Substitutions in an antibody Fv designed against flavin reductase

The target is flavin reductase from Actinoplanes: MLQPRTEHRYVRPSWNCLRCGDPWPCARARADLVEQFDPADIPLTAYLSAALFEALNDHVVRSLPVPSDLHDRILGWVRDHQP

The starting Fv, numbered sequentially along each chain, is: VH: DVQLQESGPSLVKPSQTLSLTCSVTGDSTTLSKLSWIRKFPGNRLEYMGYVKYSGSTFYNPSLKSRISITRDTSKNQYYLDLNSVTTEDTATYYCANQPQGYWGQGTLVTVSA VL: DIVLTQSPATLSVTPGNSVSLSCRASQSIKEILHWYQQKSHESPRLLIKFKDERESGIPSRFSGSGSGTDFTLSINSVETEDFGMYFCQQRYRLLTTFGGGTKLEIK

Co-folded model of the target and the binder:
Amino acid sequence: MLQPRTEHRYVRPSWNCLRCGDPWPCARARADLVEQFDPADIPLTAYLSAALFEALNDHVVRSLPVPSDLHDRILGWVRDHQP
Amino acid sequence: DVQLQESGPSLVKPSQTLSLTCSVTGDSTTLSKLSWIRKFPGNRLEYMGYVKYSGSTFYNPSLKSRISITRDTSKNQYYLDLNSVTTEDTATYYCANQPQGYWGQGTLVTVSA
Amino acid sequence: DIVLTQSPATLSVTPGNSVSLSCRASQSIKEILHWYQQKSHESPRLLIKFKDERESGIPSRFSGSGSGTDFTLSINSVETEDFGMYFCQQRYRLLTTFGGGTKLEIK
């Protein structure tokens, strides 16, 4: 599986950025991901969809409230970065 | 680590096509995007465009349809073609692997009759 | 296009003193601002990414700060090897742009 090269990775189960502590993907992670991946070739969307699934699962298993913005935060932002 | 080297003519006549090659050596597994940047006399930098590993391209709108960036993955080479050049295209041309910040040595191209 | 304005254009300094270089963006670029050094007859070298993250191998005397539209590169105790051109770059938009540069020269 293609691995992101960004240093701004998520930490489970919080899903905050390892490097800066902001909710993942932080602004720097987003910048690195769109630099590395091409959204048109779907590898980025596939990676982010898998991350979203794991984030949802982490919240459910731990009986945590699922943030209402989780889908937009992890996956939906990709549409806003297209030219 | 990856190394980048620009090559091509140093003198091009107006109205011709400027064609440059960027040769990539070393650990090319980290190369996701190859960009072309030029530096004009007076130290102004202009981003020209990129080609990604996927084949997707982006071109600076100021270069309109004059620019083409292509690649040959079997040779680990990337190409810049700039059509219909004028003396205003005189610059040092760099290829760069981003986001890692590796830049080639640069090659000065003079456009002169 | 996002315009980056660097100031001053030239900065003369005696080695051992500290300096600050300014880069201002025409609109917010959040934290997506990078700094490059270019010495005579060399290629640009990435110093700092994301306003304040030093690239591997860059001395700790280099630091960055700012956000939004106003960014600063600081060099604490300038050394003779630091003289040259410094450029900022935004990568917030797909069309990346550069500042006009600051020349750091010996006083």
């Amino acid at each position: 599986m293609l691995q992101p090269r960004t240093e701004h990775r998520y930490v489970r189960p919080s899903w905050n950025c390892l490097r800066c502590g902001d909710p993942w993907p932080c602004a720097r992670a987003r910048a690195d991901l769109v630099e590395q991946f091409d959204p048109a070739d779907i590898p980025l969307t596939a990676y982010l969809s898998a991350a979203l699934f794991e984030a949802l699962n982490d919240h459910v298993v731990r009986s945590l409230p699922v943030p209402s913005d989780l889908h937009d935060r992890i996956l939906g932002w990709v549409r806003d970065h297209q030219p | 680590d990856v190394q980048l080297q620009e090559s091509g003519p140093s003198l091009v006549k107006p109205s011709q096509t400027l064609s440059l090659t960027c040769s990539v050596t070393g650990d090319s597994t980290t190369l996701s995007k190859l960009s072309w940047i030029r530096k004009f006399p007076g130290n102004r930098l202009e981003y020209m465009g990129y080609v990604k590993y996927s084949g997707s391209t982006f071109y600076n709108p100021s270069l309109k349809s004059r620019i083409s960036i292509t690649r040959d993955t079997s040779k680990n080479q990337y190409y810049l073609d700039l059509n219909s050049v004028t003396t205003e295209d005189t610059a040092t041309y760099y290829c760069a692997n981003q986001p890692q910040g590796y830049w080639g040595q640069g090659t000065l191209v003079t456009v002169s009759a | 296009d996002i315009v980056l304005t660097q100031s001053p254009a030239t900065l003369s300094v005696t080695p051992g003193n500290s300096v600050s270089l300014s880069c201002r963006a025409s609109q917010s670029i959040k934290e997506i601002l990078h700094w490059y050094q270019q010495k005579s007859h060399e290629s640009p070298r990435l110093l700092i990414k994301f306003k304040d993250e030093r690239e591997s191998g860059i001395p700790s005397r280099f630091s960055g700060s700012g956000s939004g539209t106003d960014f600063t590169l600081s060099i604490n105790s300038v050394e003779t090897e630091d003289f040259g051109m410094y450029f900022c770059q935004q990568r917030y938009r797909l069309l990346t742009t550069f500042g006009g540069g600051t020349k750091l020269e010996i006083k």

All structures and binding outcomes described here are computational predictions, and none has been measured.

The first variant changes heavy lysine 52 to tyrosine and light glutamate 31 to tyrosine. The lysine hydrogen-bonds to the backbone of target Val34 and Phe37, and the glutamate forms a salt bridge with target Arg28. Relative to the starting design, the predicted binding outcome is a large gain. Heavy Tyr52 keeps the Val34 bond and lies against target Phe37, Asp38 and Pro39, while light Tyr31 meets target Ala27 and Arg28. Added ring packing probably helps, although the two contributions cannot be separated. This variant becomes the working design.

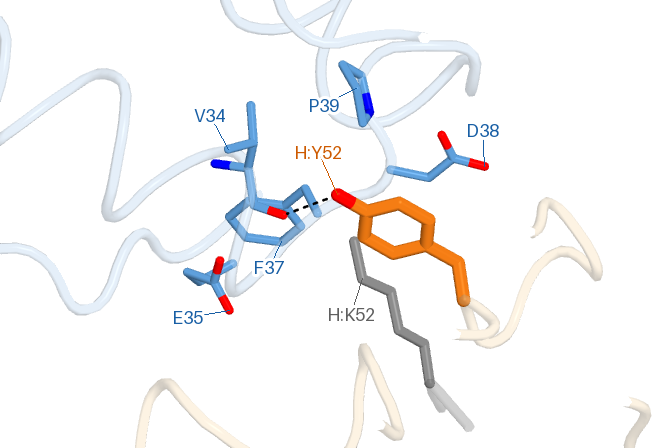
Heavy lysine 52 to tyrosine, with the old side chain gray, the new one orange, and target Val34, Glu35, Phe37, Asp38 and Pro39 blue. Throughout, dashed lines are the polar contacts of just the one model drawn; some don't hold up in repeat predictions, and the text doesn't count them.

In CDR-L2, light Phe50 rests against target Arg28, Ala31 and Asp32, and light Asp52 pairs with Arg28. The binder is altered by changing phenylalanine 50 to asparagine and aspartate 52 to isoleucine, and its modelled grip is greatly loosened. Both new residues touch Arg28, and the asparagine hydrogen-bonds to Arg28 and Asp32. These contacts apparently cannot replace an aromatic face and a salt bridge.

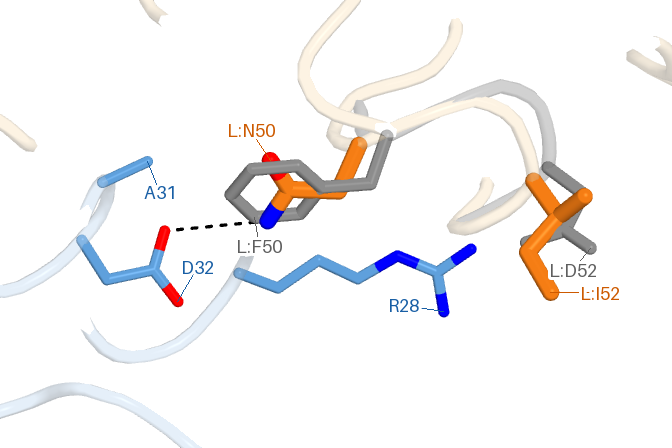
Light phenylalanine 50 to asparagine and aspartate 52 to isoleucine, with target Arg28, Ala31 and Asp32.

Heavy Ser32 hydrogen-bonds to the backbone of target Glu35 and Gln36, and heavy Ser56 to target Asp38. If the binder takes on serine 32 to lysine and serine 56 to tyrosine, its engagement is expected to be severely impaired. No reliable bound structure emerges, so crowding by the larger side chains is only a possible cause.

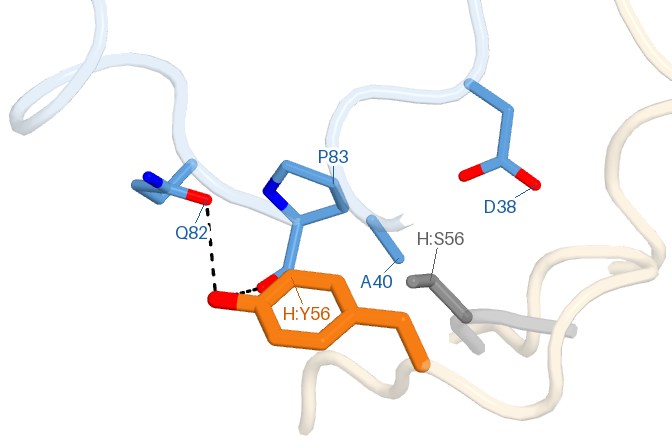
Heavy serine 56 to tyrosine, with target Asp38, Ala40, Gln82 and Pro83.

The next variant combines heavy lysine 33 to leucine with heavy tyrosine 52 to lysine. Lys33 forms a salt bridge with target Glu35, and Tyr52 covers target Phe37 to Pro39. The change badly hurts predicted binding, and the binder's placement becomes uncertain. Leucine cannot pair with an acid, which may compound the loss of the ring.

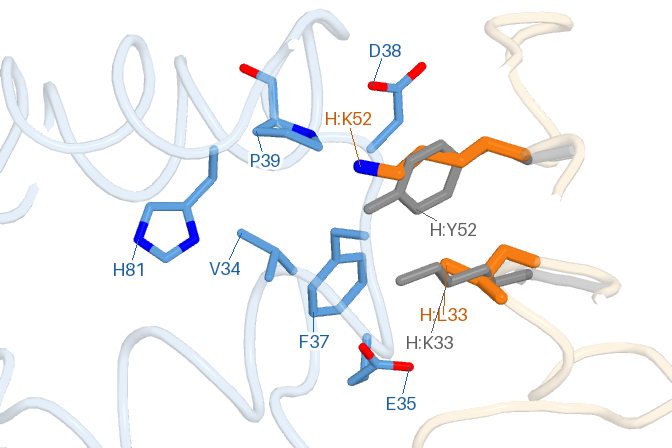
Heavy lysine 33 to leucine and tyrosine 52 to lysine, overlaid on the earlier pose near target Glu35 and Phe37 to Pro39.

Heavy threonine 30 to proline and light arginine 91 to proline replace residues that make, respectively, a backbone hydrogen bond to target Arg5 and a salt bridge to target Glu35. By the model's reckoning, this variant is a much weaker binder than the working design. Both interactions disappear. Proline carries no charge and constrains the backbone, and either property could contribute.

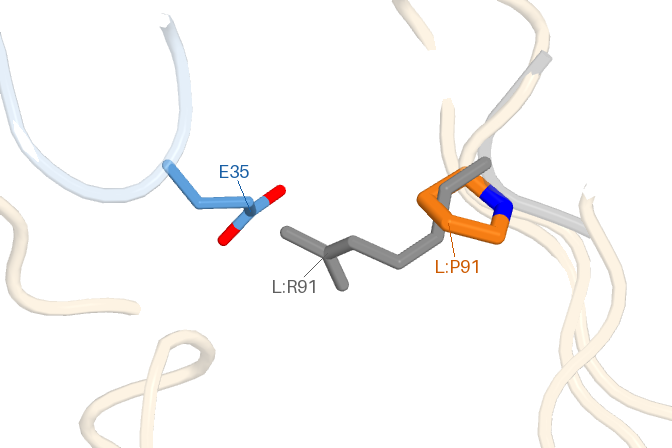
Light arginine 91 to proline, with target Glu35.

Light Glu53 hydrogen-bonds to target His8 and pairs with target Arg19 and Arg28, while light Leu94 touches target Pro83. For glutamate 53 to valine with leucine 94 to phenylalanine, the computed outcome is a large loss against the working design. The valine only grazes Arg28, the phenylalanine meets target Gln82 and Pro83, and the binder shifts. Removing an acid from a basic patch is a plausible cause.

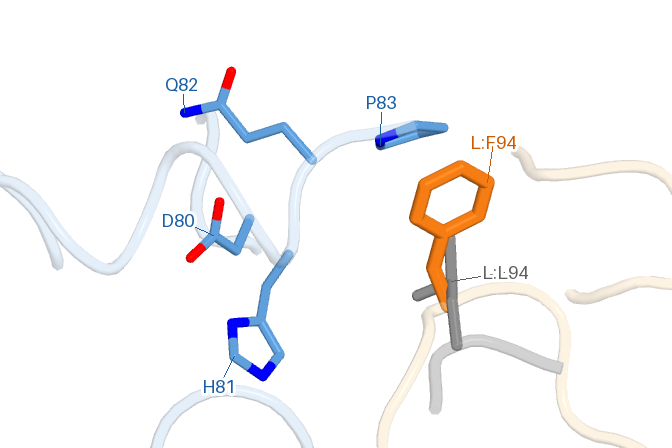
Light leucine 94 to phenylalanine, with target Asp80 to Pro83.

The binder is next altered by heavy tyrosine 52 to valine, heavy serine 54 to arginine, heavy threonine 57 to aspartate and light isoleucine 32 to tyrosine. In that order, the old residues cover target Phe37 to Pro39, hydrogen-bond to Asp38, graze Pro83 and touch Ala27. The predicted grip is sharply loosened. Without a dependable structure, the loss cannot be traced to any one substitution.

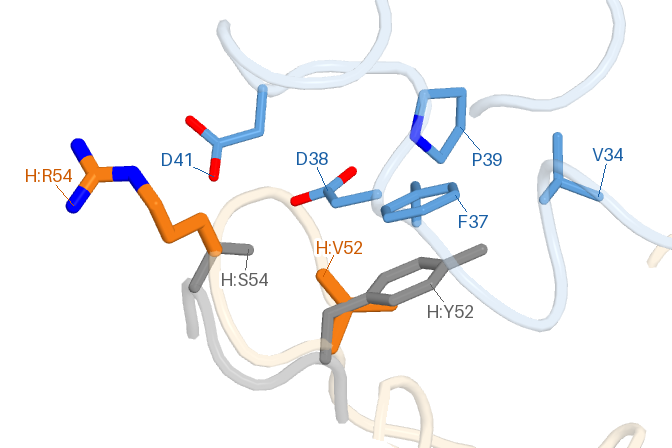
Heavy tyrosine 52 to valine and serine 54 to arginine, overlaid on the earlier pose near target Phe37 to Pro39.

Heavy Pro99, in CDR-H3, sits against target Glu35, near the loop that heavy Tyr52 covers. If the binder takes on tyrosine 52 to asparagine and proline 99 to arginine, engagement is predicted to be greatly impaired. The new contacts are uncertain, but exchanging two rings for polar side chains may sacrifice packing.

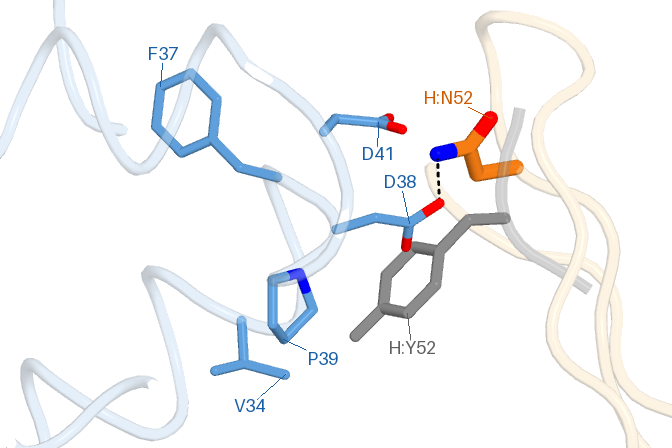
Heavy tyrosine 52 to asparagine, with target Val34, Phe37, Asp38 and Pro39.

Another variant joins heavy tyrosine 52 to arginine with three light substitutions: isoleucine 32 to threonine, glutamate 53 to serine and leucine 94 to isoleucine. The old residues contact the target's Phe37 loop, Ala27, basic patch and Pro83, respectively. The combination strongly hurts modelled binding. No trustworthy arrangement results, perhaps because several contact regions are disturbed at once.

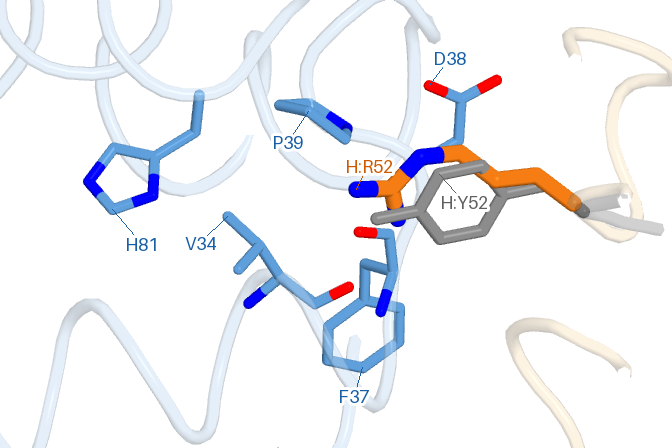
Heavy tyrosine 52 to arginine, overlaid on the earlier pose near target Val34 and Phe37 to Pro39.

Heavy threonine 30 to tyrosine and heavy tyrosine 52 to tryptophan enlarge residues that hydrogen-bond to target Arg5 and Val34, respectively. The model rates this variant a far weaker binder than the working design. Tyr30 leans on Arg5 and Trp52 spreads over target Glu35 to Pro39, but both hydrogen bonds vanish, as do those from heavy Ser32 to the target backbone. Broader packing seems a poor exchange for these bonds.

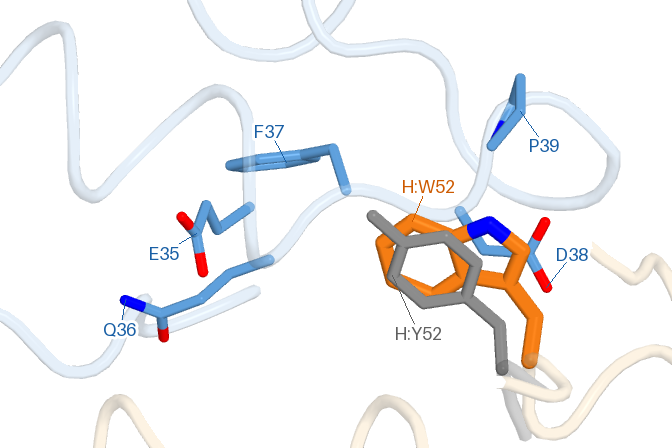
Heavy tyrosine 52 to tryptophan near target Glu35 to Pro39, with the old binder overlaid on the new pose.

Heavy Gln98 grazes target Glu35, and heavy Pro99 rests on it. For glutamine 98 to asparagine with proline 99 to tryptophan, the predicted outcome is a gain over the working design. Asn98 remains peripheral, whereas Trp99 reaches target Arg5, Asp32, Glu35 and Gln36. The broad indole is the likelier contributor, though it is not tested alone. Both substitutions are carried forward.

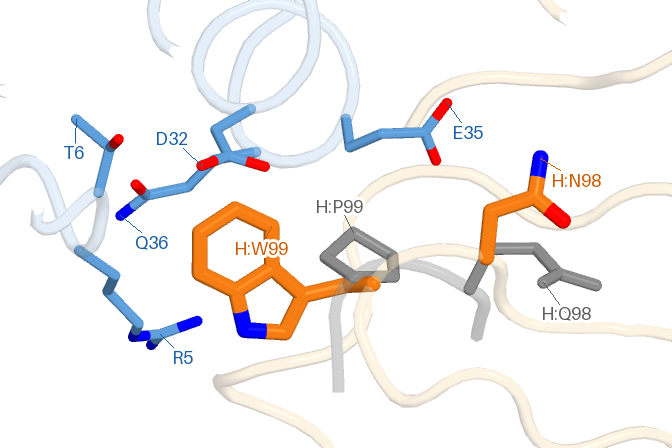
Heavy glutamine 98 to asparagine and proline 99 to tryptophan, with target Arg5, Asp32, Glu35 and Gln36.

The binder is then altered by heavy tyrosine 53 to serine, heavy serine 56 to aspartate, heavy tryptophan 99 to glutamate and light lysine 51 to arginine. Tyr53 contacts target Phe37, Asp38 and Asp41, Ser56 bonds to Asp38, Trp99 covers the Glu35 region, and Lys51 grazes Arg28. The computed grip is greatly loosened. The geometry is unresolved, but the new acids may be repelled by target Asp32, Glu35 and Asp38.

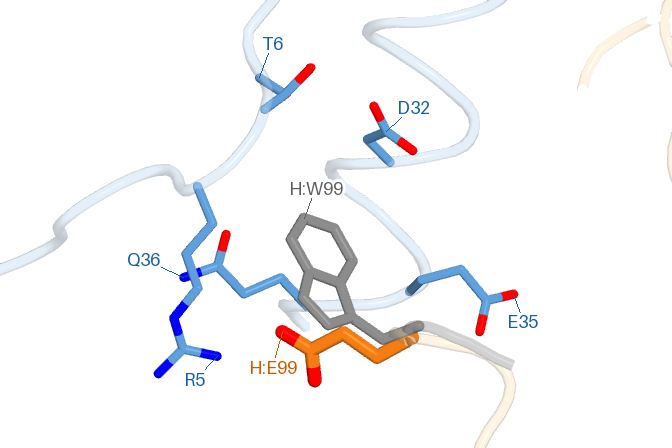
Heavy tryptophan 99 to glutamate, overlaid on the earlier pose near target Arg5, Asp32, Glu35 and Gln36.

Heavy Thr30 now only brushes target Arg5, while heavy Lys33 pairs with target Glu35. If the binder takes on threonine 30 to serine and lysine 33 to arginine, engagement is expected to be impaired. Ser30 stays marginal and Arg33 keeps the salt bridge, but heavy Ser32 loses its bond to target Gln36. The bulkier arginine may unsettle its neighbor.

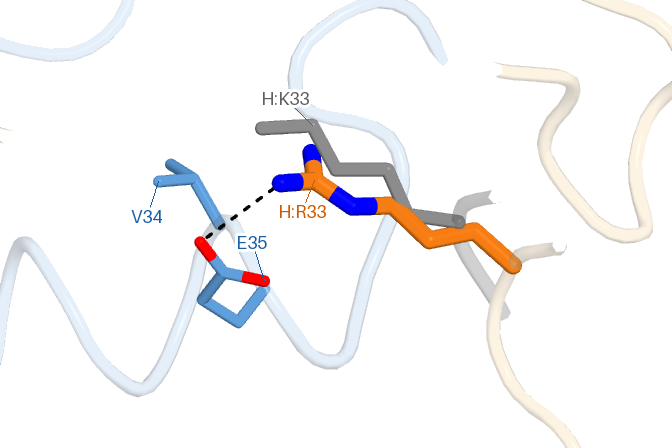
Heavy lysine 33 to arginine, with target Val34 and Glu35.

Light Phe50 lies against target Arg28 and Ala31, and light Leu94 against target His81 to Pro83. Changing phenylalanine 50 to leucine and leucine 94 to isoleucine severely hurts predicted binding. Leu50 retains only packing against Arg28, and Ile94 scarcely reaches His81. Both remain hydrophobic, which suggests that shape matters at one or both sites.

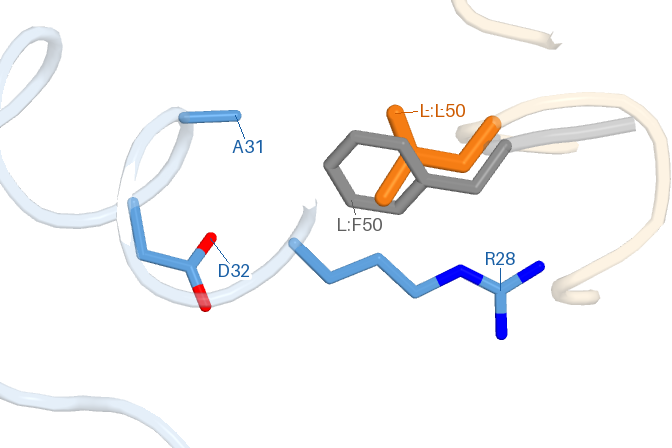
Light phenylalanine 50 to leucine, with target Arg28, Ala31 and Asp32.

Light glutamate 53 to glycine and light leucine 94 to phenylalanine replace a salt-bridge partner of target Arg28 and the residue against target His81 to Pro83. By the model's reckoning, this variant binds much more weakly than the working design. Its contacts cannot be assigned. As in the earlier variant at these positions, loss of the acid cannot be separated from addition of the ring.

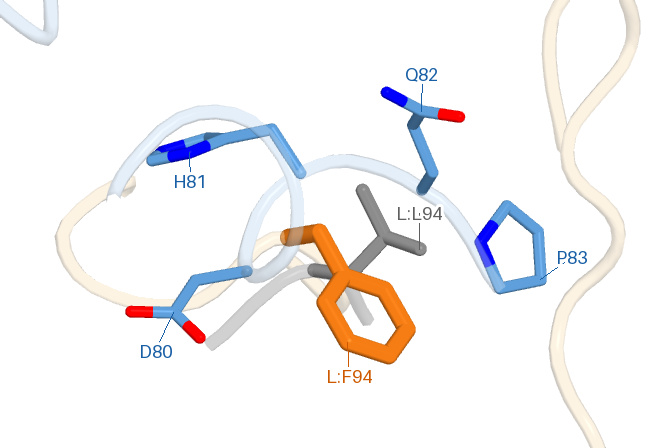
Light leucine 94 to phenylalanine, with target Asp80, His81, Gln82 and Pro83.

Heavy Tyr52 and Ser54 hydrogen-bond to target Val34 and Asp38, respectively. For tyrosine 52 to phenylalanine with serine 54 to lysine, the modelled outcome is a large loss against the working design. Phe52 still covers the target loop but lacks the Val34 bond. Lys54 bonds to Asp38 through backbone and gains a salt bridge with target Asp41. One or both lost hydroxyls may matter more than the added charge pair.

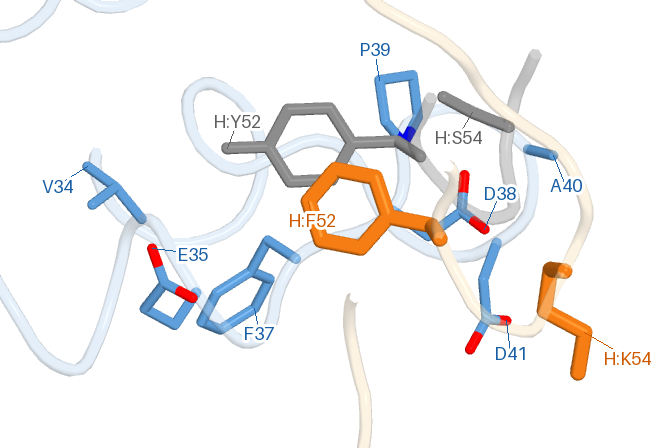
Heavy tyrosine 52 to phenylalanine and serine 54 to lysine, with target Val34 and Phe37 to Asp41.

The binder is altered by heavy threonine 30 to serine and heavy serine 32 to glutamine, at residues that brush target Arg5 and bond to the backbone of target Glu35 and Gln36. Its predicted grip stays about as it was. Ser30 remains marginal, and Gln32 touches Gln36 without those bonds, suggesting that they are dispensable here. The working design is unchanged.

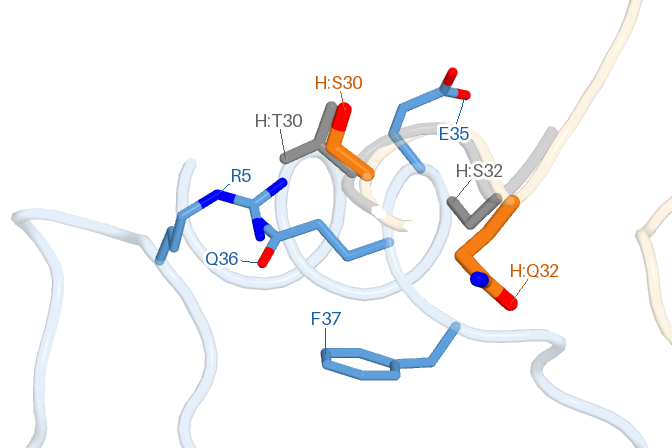
Heavy threonine 30 to serine and serine 32 to glutamine, with target Arg5, Glu35 and Gln36.

A light-chain variant combines lysine 30 to serine, tyrosine 31 to glutamate, isoleucine 32 to leucine and arginine 93 to lysine. Tyr31 rests on target Ala27 and Arg28, Ile32 grazes Ala27, and the other two make no consistent contact. The change helps predicted binding. Glu31 restores the original salt bridge with Arg28, Leu32 settles against Ala27, Ser30 brushes it, and Lys93 has no stable partner. Charge pairing and closer packing may both contribute, and all four substitutions are kept.

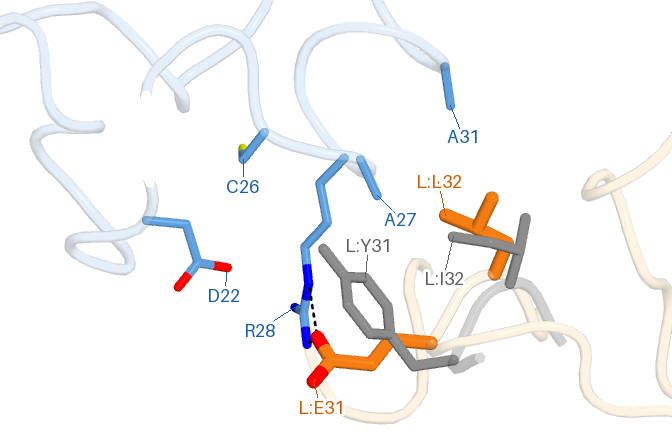
Light tyrosine 31 to glutamate and isoleucine 32 to leucine, with target Ala27, Arg28 and Ala31.

This design is the best overall and is predicted to bind far better than the start. It differs by heavy Tyr52, Asn98 and Trp99 and light Ser30, Leu32 and Lys93.

Its sequence is: VH: DVQLQESGPSLVKPSQTLSLTCSVTGDSTTLSKLSWIRKFPGNRLEYMGYVYYSGSTFYNPSLKSRISITRDTSKNQYYLDLNSVTTEDTATYYCANNWQGYWGQGTLVTVSA VL: DIVLTQSPATLSVTPGNSVSLSCRASQSISELLHWYQQKSHESPRLLIKFKDERESGIPSRFSGSGSGTDFTLSINSVETEDFGMYFCQQRYKLLTTFGGGTKLEIK

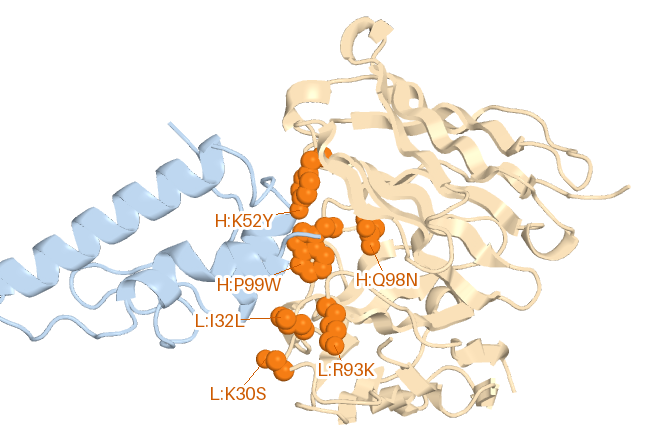
The final complex, with the target pale blue, the binder pale orange and side chains that differ from the start as orange spheres.

The predictions favor a binder that matches two oppositely charged regions of this target. Acids at light 31, 52 and 53 surround target Arg28, with light Glu53 also reaching target His8 and Arg19, while heavy Lys33 and light Arg91 pair with target Glu35. The target loop from Phe37 to Pro39 appears to suit tyrosine at heavy 52, which supplies both a ring and a hydrogen bond to target Val34, and small hydroxyl side chains at heavy 54 and 56 beside target Asp38. Aromatics at heavy 99 and light 50 cover the target helix, and leucines at light 32 and 94 meet target Ala27 and Pro83.

The predictions disfavor removing the charges at heavy 33 or light 52, 53 and 91, adding acids near target Asp32, Glu35 and Asp38, and replacing heavy Tyr52, light Phe50 or light Leu94, even with similar residues. Because every variant carries several substitutions, these preferences for individual positions remain inferences.